# Antibody substitutions against an ACT domain-containing protein from Nocardioides

Target sequence: MTDQLPETLLITLSGKDRPGVTSTIFATLSRAGVEVVDIEQIVLRGRLILGVLVTAPRDWKKLSAAVVETAQALDMTVDVERGVGDNRSRAVAAPT

Starting Fv, with VH and VL each numbered sequentially: VH: EVQLVESGGGVVQPGRSLRLSCAASEFTFSYPFMHWVRQAPGKGLEWVALILQGQNEEYYADSVKGRFTISRDNSKNTLYLQMNSLRAEDTAVYYCAREQFDPETGLFGMNVWGQGTTVTVSS VL: EIVMTQSPAFMSATPGDKVNISCKASQDIGRLLNWYQQKPGEAAIFIIQEATILAPGISPRFSGSGYGTDFTLTINNIESEDAAYYFCLQHDNDVYTFGGGTKVEIK

A model of the two together, with the target as the first chain:
């Protein structure tokens, strides 16, 4: 019985798509040892829009700071939002 | 290159106050963790306080909670430690330190330290 | 606060020795432990992140191990320039604590 929603970090990243941006962000996340709950990535006319949902680790403030520093070093706009829940209960809308 | 220089140390009587300053050459990152760490004569390091950028979130060691206040002024690139109700056991060299993630090296720790300022609390 | 117990407080080593420094936490801190080196008259430098990750530029003779409550810094093939104070630092829950330190001297 594990239906309590986990604490998560929602990372949203946008900017000019460049080689290595996504892999660099995930290297930062991998060092933190967090579980990736969901990923949504869109590239539209050279612009990257990336959403990553991860479990919030014990040191989530440091992970947030690391992600922001990584993104800013890549000239990306970034937001990190702590919350509760995942996409399984939210993203049920059926496409037509 | 980021450099940290502490100042404001001195000799004071118990019960008095001092304000320490830490001048930084640059605050260029979004979420810096800034610390005060002290070292009493002949003793090891003792963590004192932490302030997070932008949110005024502040954390203190139990030994100083209620007496010390960490603060920062980003327009001056300066970190402060207001030390009230000083006690003999507060006698130490006080260091400021920056804890920052470096995306190129993958480090996240107190990787820039000042040279320290000495506080002596005695009658 | 989380208490960090570091041992030994002092050791003397001969060049080429393998040296182990222990750090024990009063509660489970996962991997949230860093190691610092402080040479006489100098500020501390960062050597190990997250119990096991060697900082760039630090000799591979240094290594770290442990998880939860028991942690070890190992210096293989110790050299005269390794004479220093060594400190563990826990950084769980935003209130940090250092271990008491280990002074390493080289004969």
């Amino acid at each position: 019985m594990t239906d309590q929603l986990p604490e998560t970090l929602l990372i949203t990243l946008s900017g000019k798509d460049r080689p290595g941006v996504t892999s660099t962000i995930f290297a930062t996340l991998s060092r933190a040892g967090v579980e990736v709950v969901d990923i949504e990535q869109i590239v539209l006319r050279g612009r990257l829009i990336l959403g990553v949902l991860v479990t919030a680790p014990r040191d989530w403030k440091k992970l947030s700071a690391a992600v922001v520093e990584t993104a800013q070093a890549l000239d990306m706009t970034v937001d990190v939002e702590r919350g509760v829940g995942d996409n399984r209960s939210r993203a049920v809308a059926a496409p037509t | 290159e980021v450099q940290l220089v502490e100042s404001g140390g001195g000799v004071v009587q118990p019960g008095r106050s001092l304000r320490l300053s830490c001048a930084a050459s640059e605050f260029t990152f979004s979420y810096p963790f800034m610390h005060w760490v002290r070292q009493a004569p002949g003793k090891g390091l003792e963590w004192v306080a932490l302030i997070l950028q932008g949110q005024n979130e502040e954390y203190y060691a139990d030994s100083v909670k209620g007496r010390f206040t960490i603060s920062r002024d980003n327009s001056k690139n300066t970190l402060y430690l207001q030390m009230n109700s000083l006690r003999a056991e507060d006698t130490a060299v006080y260091y400021c330190a920056r804890e920052q993630f470096d995306p190129e090296t993958g480090l996240f720790g107190m990787n820039v330290w000042g040279q320290g300022t000495t506080v002596t609390v005695s009658s | 606060e989380i208490v960090m117990t570091q041992s030994p407080a002092f050791m003397s080593a001969t060049p080429g020795d393998k040296v182990n420094i222990s750090c024990k936490a009063s509660q489970d801190i996962g991997r949230l432990l860093n190691w610092y080196q402080q040479k006489p008259g100098e500020a501390a430098i960062f050597i190990i992140q997250e119990a096991t990750i060697l900082a760039p530029g630090i000799s591979p003779r240094f290594s770290g191990s442990g998880y939860g409550t028991d942690f070890t810094l190992t210096i293989n093939n110790i050299e005269s320039e390794d004479a220093a104070y060594y400190f563990c630092l826990q950084h769980d829950n935003d209130v940090y604590t250092f271990g008491g330190g280990t002074k390493v001297e080289i004969k």

The structures here are computed, and every effect on binding is a prediction drawn from them, not a measurement.

## Trial 1: VH S30R and F101Y

What follows from an arginine in CDR-H1 and an added hydroxyl in CDR-H3?

Prediction: The variant ranks higher and becomes the working design. VH R30 hydrogen-bonds to target Q72, as serine did. VH Y101 keeps the ring's packing on target T28 and A66, extends it to E69, and adds hydrogen bonds to T28 and R31. Tyrosine seems suited to this partly polar surface, though neither substitution is tested alone.

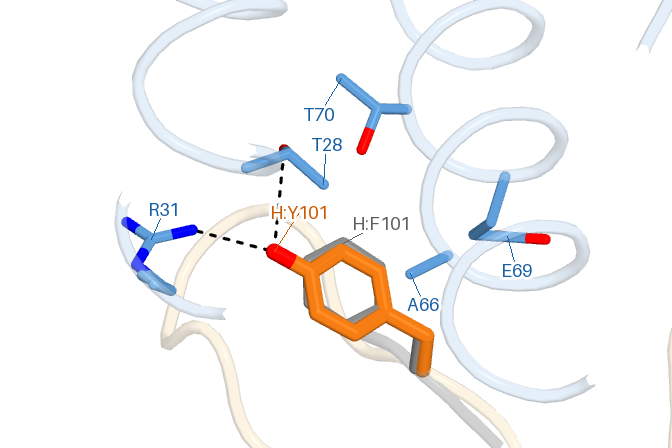
VH F101Y near target T28, R31, A66 and E69, with the old side chain gray, the new one orange and target residues blue. Only one of the repeated predictions is pictured each time, with dashes for its possible hydrogen bonds; some don't hold up in repeat predictions, and the text doesn't count them.

## Trial 2: VH L52V and G54K, VL V95P

How do two CDR-H2 substitutions fare alongside a CDR-L3 proline?

Prediction: Predicted affinity is lower, so none is kept. The shorter VH V52 loses contact with target K61, while VH K54 gains packing on target V68. VL P95 makes no steady contact, but its neighbors suffer: VL D94 stops packing on target K61, and VL Y96 loses its hydrogen bond to target K62.

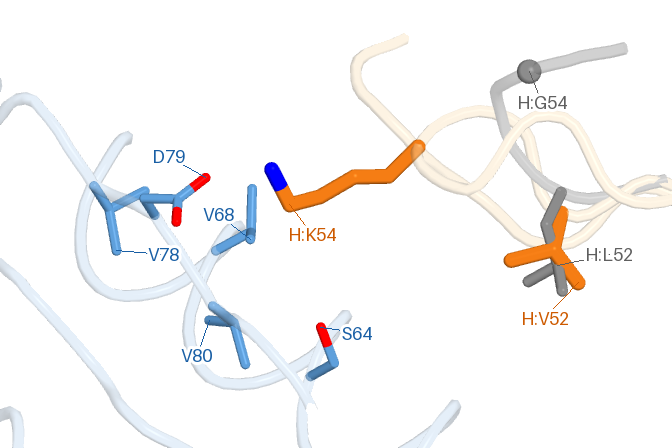
VH L52V and G54K near target S64, V68 and D79, with the old binder laid onto the new pose.

## Trial 3: VH F33K and Y59R, VL D28T and D94F

What if two aromatics become basic and two aspartates lose their charge?

Prediction: The variant ranks far lower and is dropped, with no reliable pose. Previously, VH F33 packed on target K61, K62 and A65, VH Y59 and VL D94 bonded to target K61, and VL D28 made a backbone hydrogen bond to target R58. Making the binder more positive opposite this basic patch plausibly causes repulsion.

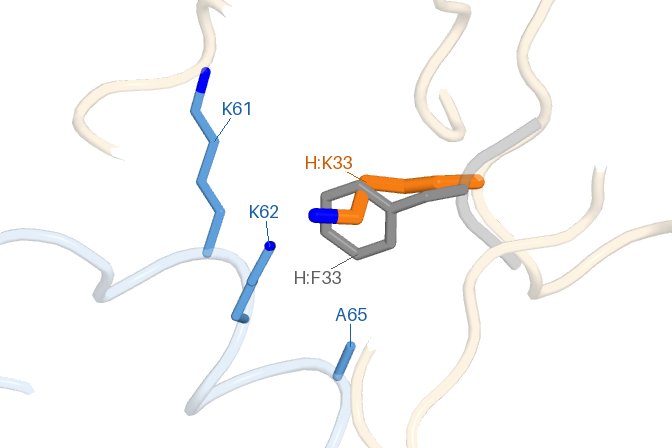
VH F33K near target K61, K62 and A65, laid onto the earlier pose.

## Trial 4: VH Q53L and E104L

Does leucine in CDR-H2 and CDR-H3 make a difference?

Prediction: The ranking is about the same, and the working design stands. Neither position touches the target steadily before or after. VL R31 loses a hydrogen bond to the backbone of target A32, without evident cost.

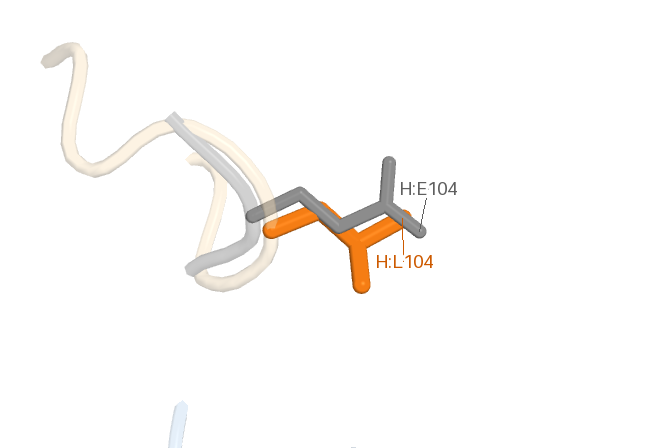
VH E104L, with no target residue close enough to draw.

## Trial 5: VH Y31H, Y101M and F108Y, VL D92P

What comes of exchanging three aromatics and a CDR-L3 aspartate?

Prediction: This set is predicted to weaken binding greatly and is discarded. VH H31 only grazes target E69, where tyrosine packed on E69 and Q72. VH M101 retains only packing on target A66, and VL P92 cannot form aspartate's salt bridge to target R58. VH P103 also loses packing. New hydrogen bonds from VH Y108 to the backbone of target K62 and A66 apparently cannot compensate.

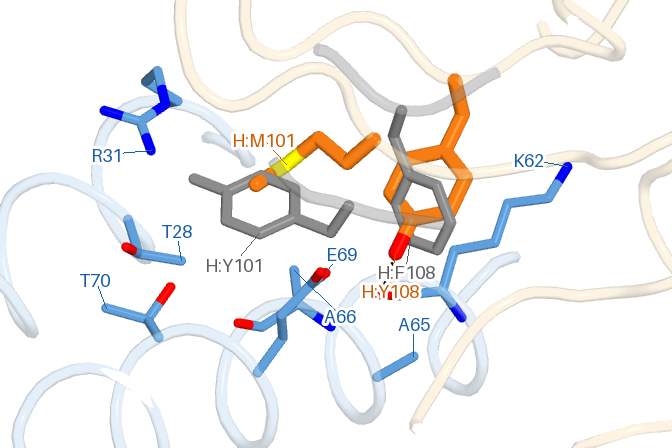
VH Y101M and F108Y near target T28, R31, K62, A66 and E69.

## Trial 6: VL I29Q and Y96E

How does the complex respond to glutamine in CDR-L1 and glutamate in CDR-L3?

Prediction: Predicted affinity is much lower, and both are rejected. VL position 29 only brushes target R58 either way. VL E96 replaces tyrosine's hydrogen bond to target K62 with a salt bridge, so the contacts do not explain the drop. Losing the ring or partly burying a charge may cost more than the bridge returns.

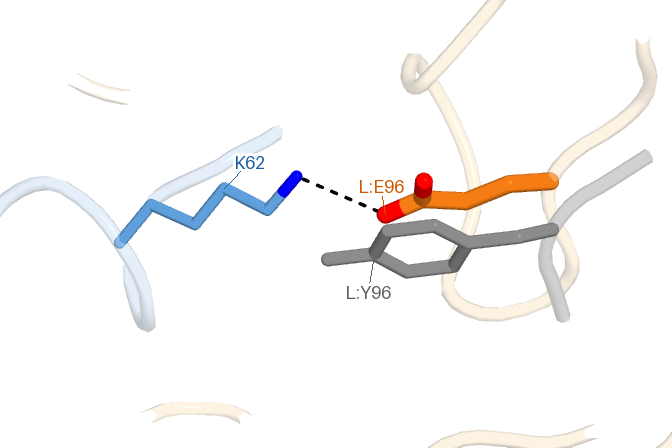
VL Y96E beside target K62.

## Trial 7: VH L52V and G54K

What does this CDR-H2 pair do by itself?

Prediction: It leaves the ranking essentially unchanged and is not adopted. VH V52 again loses target K61, and VH K54 finds no steady partner. The comparison suggests that VL V95P contributed to the decline in trial 2, at least in that combination.

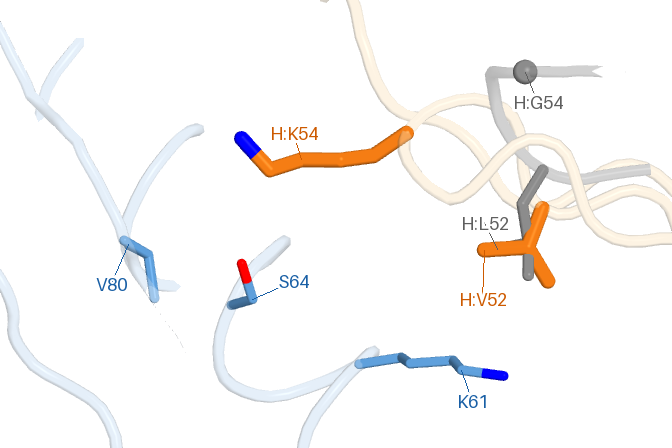
VH L52V and G54K near target K61, S64 and V80.

## Trial 8: VH Y101I and P103V, VL D28V

What happens with branched aliphatic side chains at three contact positions?

Prediction: They are predicted to destabilize the complex severely and are not retained. No trustworthy pose emerges. Isoleucine lacks the ring and hydroxyl that VH Y101 used against the target, and valine removes the proline that packed on target E69, T70 and A73, perhaps loosening CDR-H3. VL position 28, which contacted target R58, may contribute too.

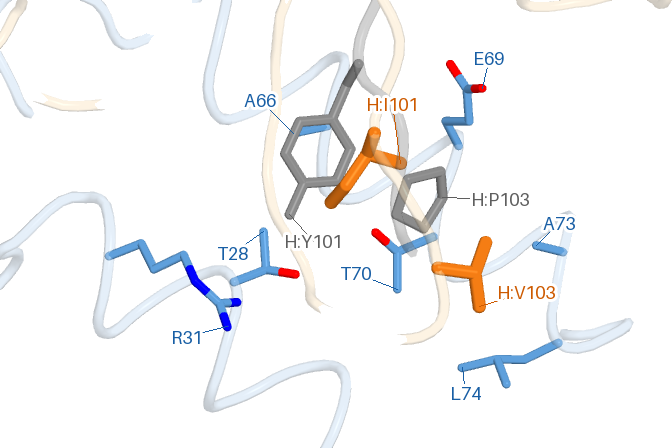
VH Y101I and P103V near target T28, R31, A66, E69 and A73.

## Trial 9: VH Q53L, G54K, E58K and G106D

What is the effect of three CDR-H2 substitutions plus a CDR-H3 aspartate?

Prediction: Predicted affinity is higher, and all four enter the working design. Previously these positions made almost no contact. Now, in a shifted pose, VH L53 packs on target V68, VH K54 forms a salt bridge with target D79, and VH D106 makes a salt bridge and a backbone hydrogen bond to target K62. VH K58 has no steady partner.

The shift brings VH L50, L52 and Y101 against target K61, W60 and K62, respectively. VH F33 and E99 lose target K62, and VH Y59 loses its hydrogen bond to target K61. Since Q53L and G54K brought no gain in earlier combinations, their usefulness may depend on this pose.

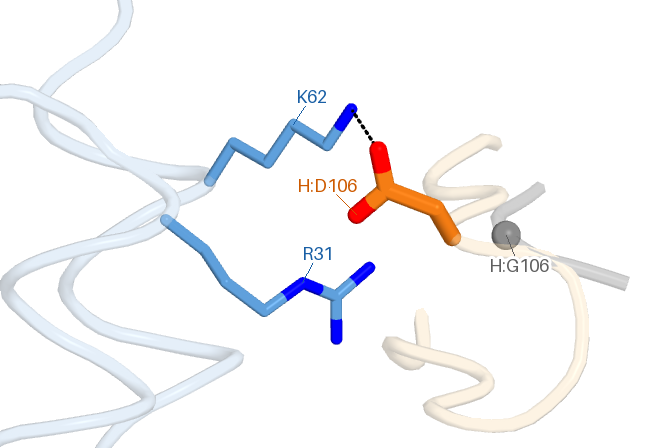
VH G106D near target R31 and K62, with the old binder laid onto the new pose.

## Trial 10: VH Y31N and E99A

Do smaller side chains in CDR-H1 and CDR-H3 matter?

Prediction: The variant ranks about level, so neither is kept. VH N31 still packs on target Q72 but loses V68. VH E99 had already lost its salt bridge, which may explain why alanine is tolerated. Elsewhere, VH Y59 and VL D94 gain contacts with target K61.

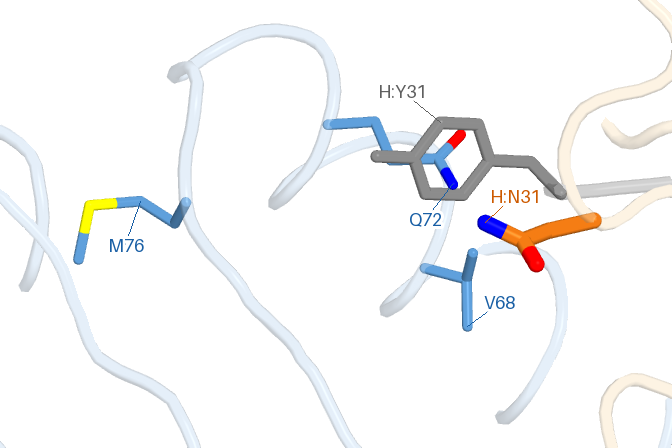
VH Y31N near target V68, Q72 and M76.

## Trial 11: VH Y31N and P32H, VL V95P

What if that asparagine comes with one proline removed and another introduced?

Prediction: The combination is predicted to strengthen binding and becomes the working design. VH N31 preserves tyrosine's packing on target V68 and hydrogen-bonds to Q72. VH K54 gains a hydrogen bond to the backbone of target V80, and VH L52 and Y59 gain packing on target K61. Some polar contacts disappear, including VH Q100 with target E69.

Neither VH H32 nor VL P95 contacts the target steadily, so they may act through loop shape. V95P also appeared in the lower-ranked trial 2, suggesting that its effect depends on context.

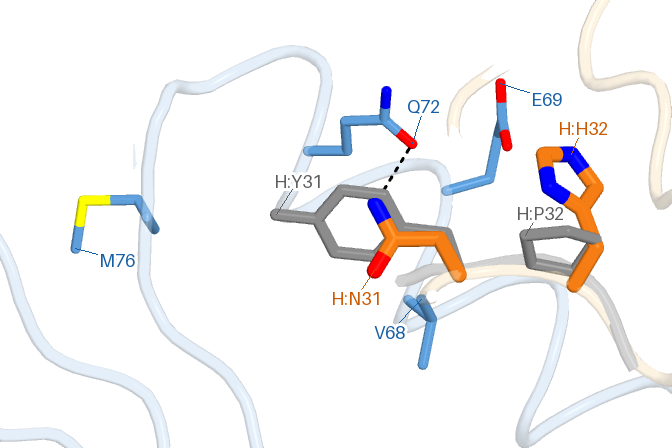
VH Y31N and P32H near target V68, E69 and Q72.

## Trial 12: VH Y59L and F108L

How does leucine compare with an aromatic ring in CDR-H2 and CDR-H3?

Prediction: This pair ranks lower and is set aside. VH L59 loses tyrosine's packing on target W60 and K61, and VH K54 loses its bond to target V80. VH L108 still touches target K61, K62 and A65, making position 59 the likelier, though unproven, cause.

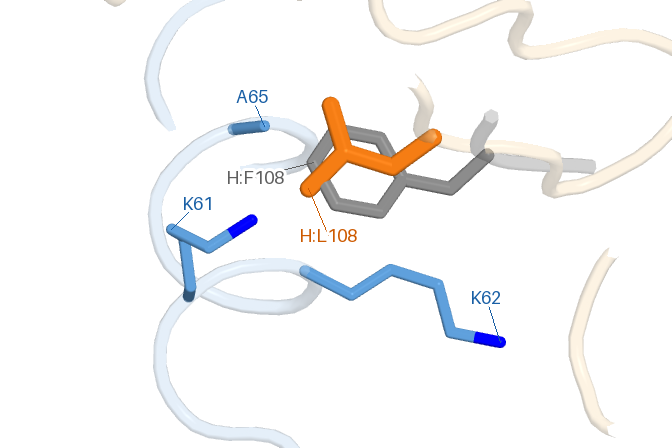
VH F108L near target K61, K62 and A65.

## Trial 13: VH F33D and Y101P, VL D92N

What results from replacing two VH rings and neutralizing a CDR-L3 acid?

Prediction: Predicted affinity is far lower, with no dependable pose, and the variant is dropped. VH F33 covered target K61 and A65, while VH Y101 lay along target K62, A65, A66 and E69. Aspartate and proline probably cannot supply that packing, and VL N92 lacks the charge for a salt bridge to target R58.

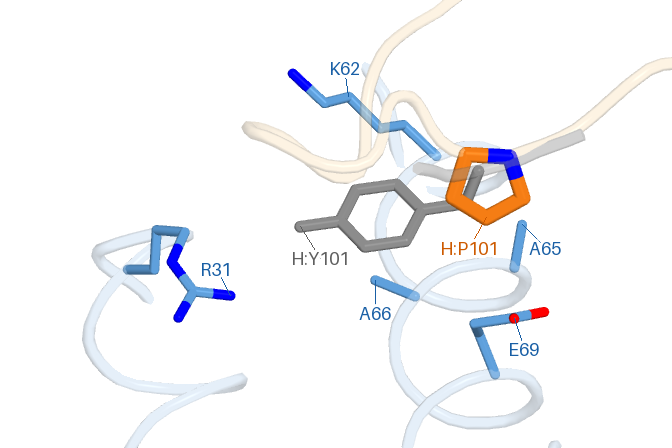
VH Y101P near target K62, A65, A66 and E69, laid onto the earlier pose.

## Trial 14: VL I29Q and L32Q

What do two glutamines do in CDR-L1?

Prediction: The ranking hardly moves, and the working design stays. VL Q29 skims target R58 as isoleucine did, and VL Q32 preserves leucine's packing on target R58 and D59. Tolerance of I29Q here points toward Y96E as the problem in trial 6, although the background differs.

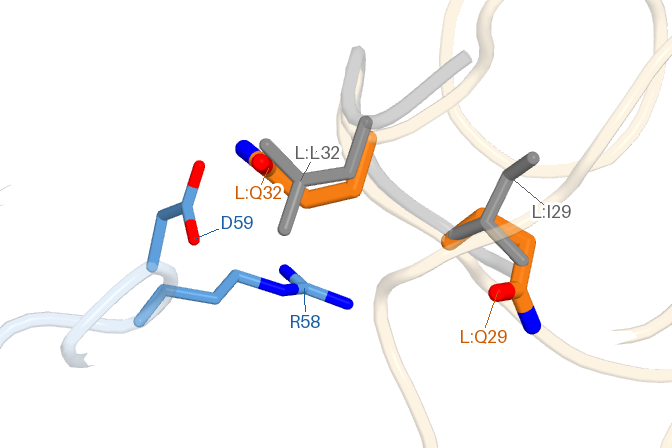
VL I29Q and L32Q near target R58 and D59.

## Trial 15: VH F33L and D106S

How do leucine in CDR-H1 and serine in CDR-H3 fare?

Prediction: They are predicted to weaken binding sharply and are rejected. The pose becomes uncertain. Leucine stays hydrophobic but lacks the flat face that VH F33 set against target K61 and A65. Serine cannot reproduce the salt bridge from VH D106 to target K62. Either loss could be responsible.

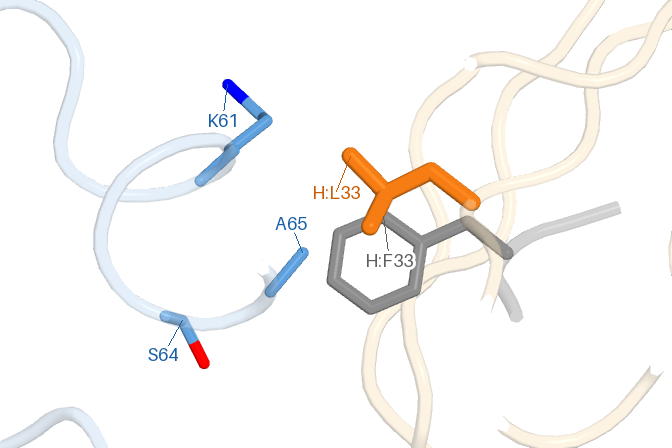
VH F33L near target K61, S64 and A65.

## Trial 16: VH Y59L and VL E50K

What happens when Y59L accompanies a charge reversal in CDR-L2?

Prediction: The variant ranks much lower, yields no credible pose and is discarded. VL E50 sat near the like-charged target D59 but also formed a salt bridge with target K62, which lysine would repel. The ring of VH Y59 is lost too, but the smaller decline in trial 12 suggests that the reversal adds harm.

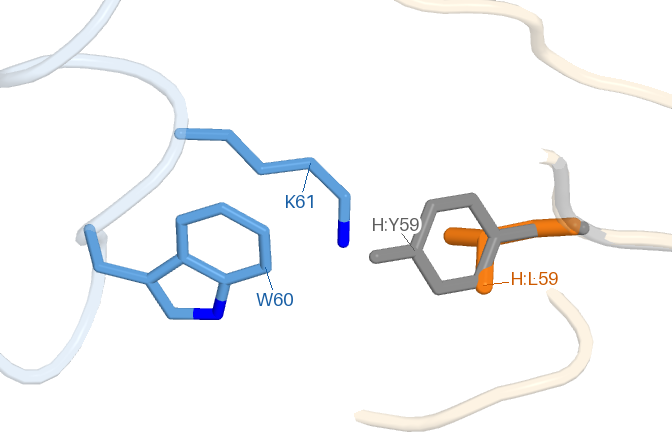
VH Y59L near target W60 and K61, laid onto the earlier pose.

## Trial 17: VH L107I, VL I53T and H91T

Does the ranking respond to substitutions across CDR-H3, CDR-L2 and CDR-L3?

Prediction: Predicted affinity is about the same, and none is adopted. VH position 107 and VL position 53 have no steady contacts before or after, and VL T91 gives up only histidine's faint touch on target D59.

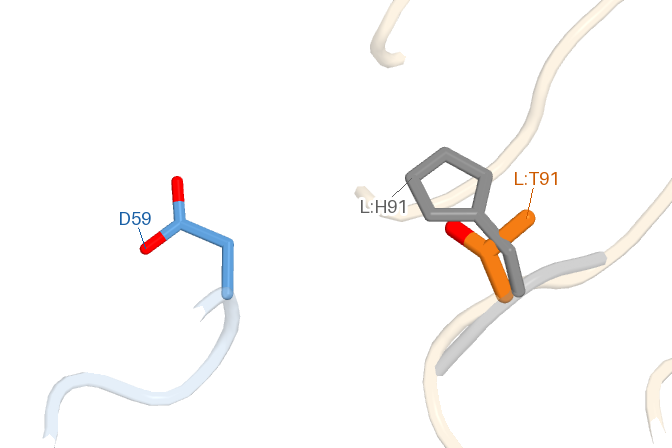
VL H91T near target D59.

## What this target wants from a binder

The best design comes from trial 11 and ranks far higher than the start, with a confidently modeled interface. It carries VH S30R, Y31N, P32H, Q53L, G54K, E58K, F101Y and G106D, plus VL V95P.

Final sequence: VH: EVQLVESGGGVVQPGRSLRLSCAASEFTFRNHFMHWVRQAPGKGLEWVALILLKQNEKYYADSVKGRFTISRDNSKNTLYLQMNSLRAEDTAVYYCAREQYDPETDLFGMNVWGQGTTVTVSS VL: EIVMTQSPAFMSATPGDKVNISCKASQDIGRLLNWYQQKPGEAAIFIIQEATILAPGISPRFSGSGYGTDFTLTINNIESEDAAYYFCLQHDNDPYTFGGGTKVEIK

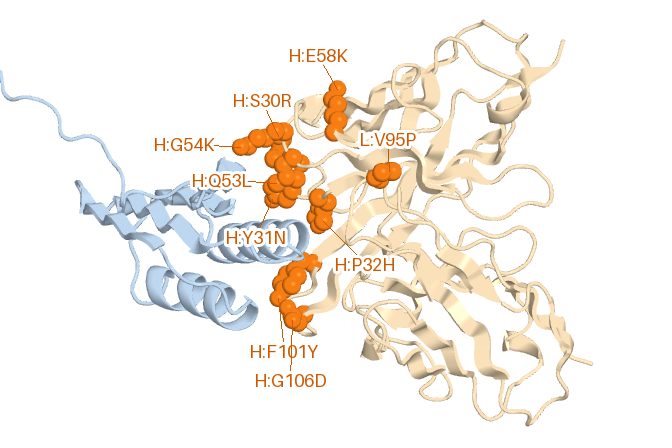
The final complex, with the target pale blue, the binder pale orange and side chains that differ from the start as orange spheres.

The predictions favor aromatic packing along the target helix spanning W60 to Q72, chiefly from VH F33, Y59, Y101 and F108, with VL Y96 against target K61. VH L50, L52, L53 and P103 add nonpolar contact, and polar VH T28 and N31 hydrogen-bond to target Q72.

They also favor matched charges around that packing: VL D28 and D92 for target R58, VL D94 for target K61, VH D106 and VL E50 for target K62, and VH K54 for target D79.

Because substitutions came in groups, individual roles remain inferences. The predictions argue against removing the rings at VH 33, 59 and 101, neutralizing or reversing the acids that face the basic patch, and trading VL Y96 for an acid merely to gain a salt bridge.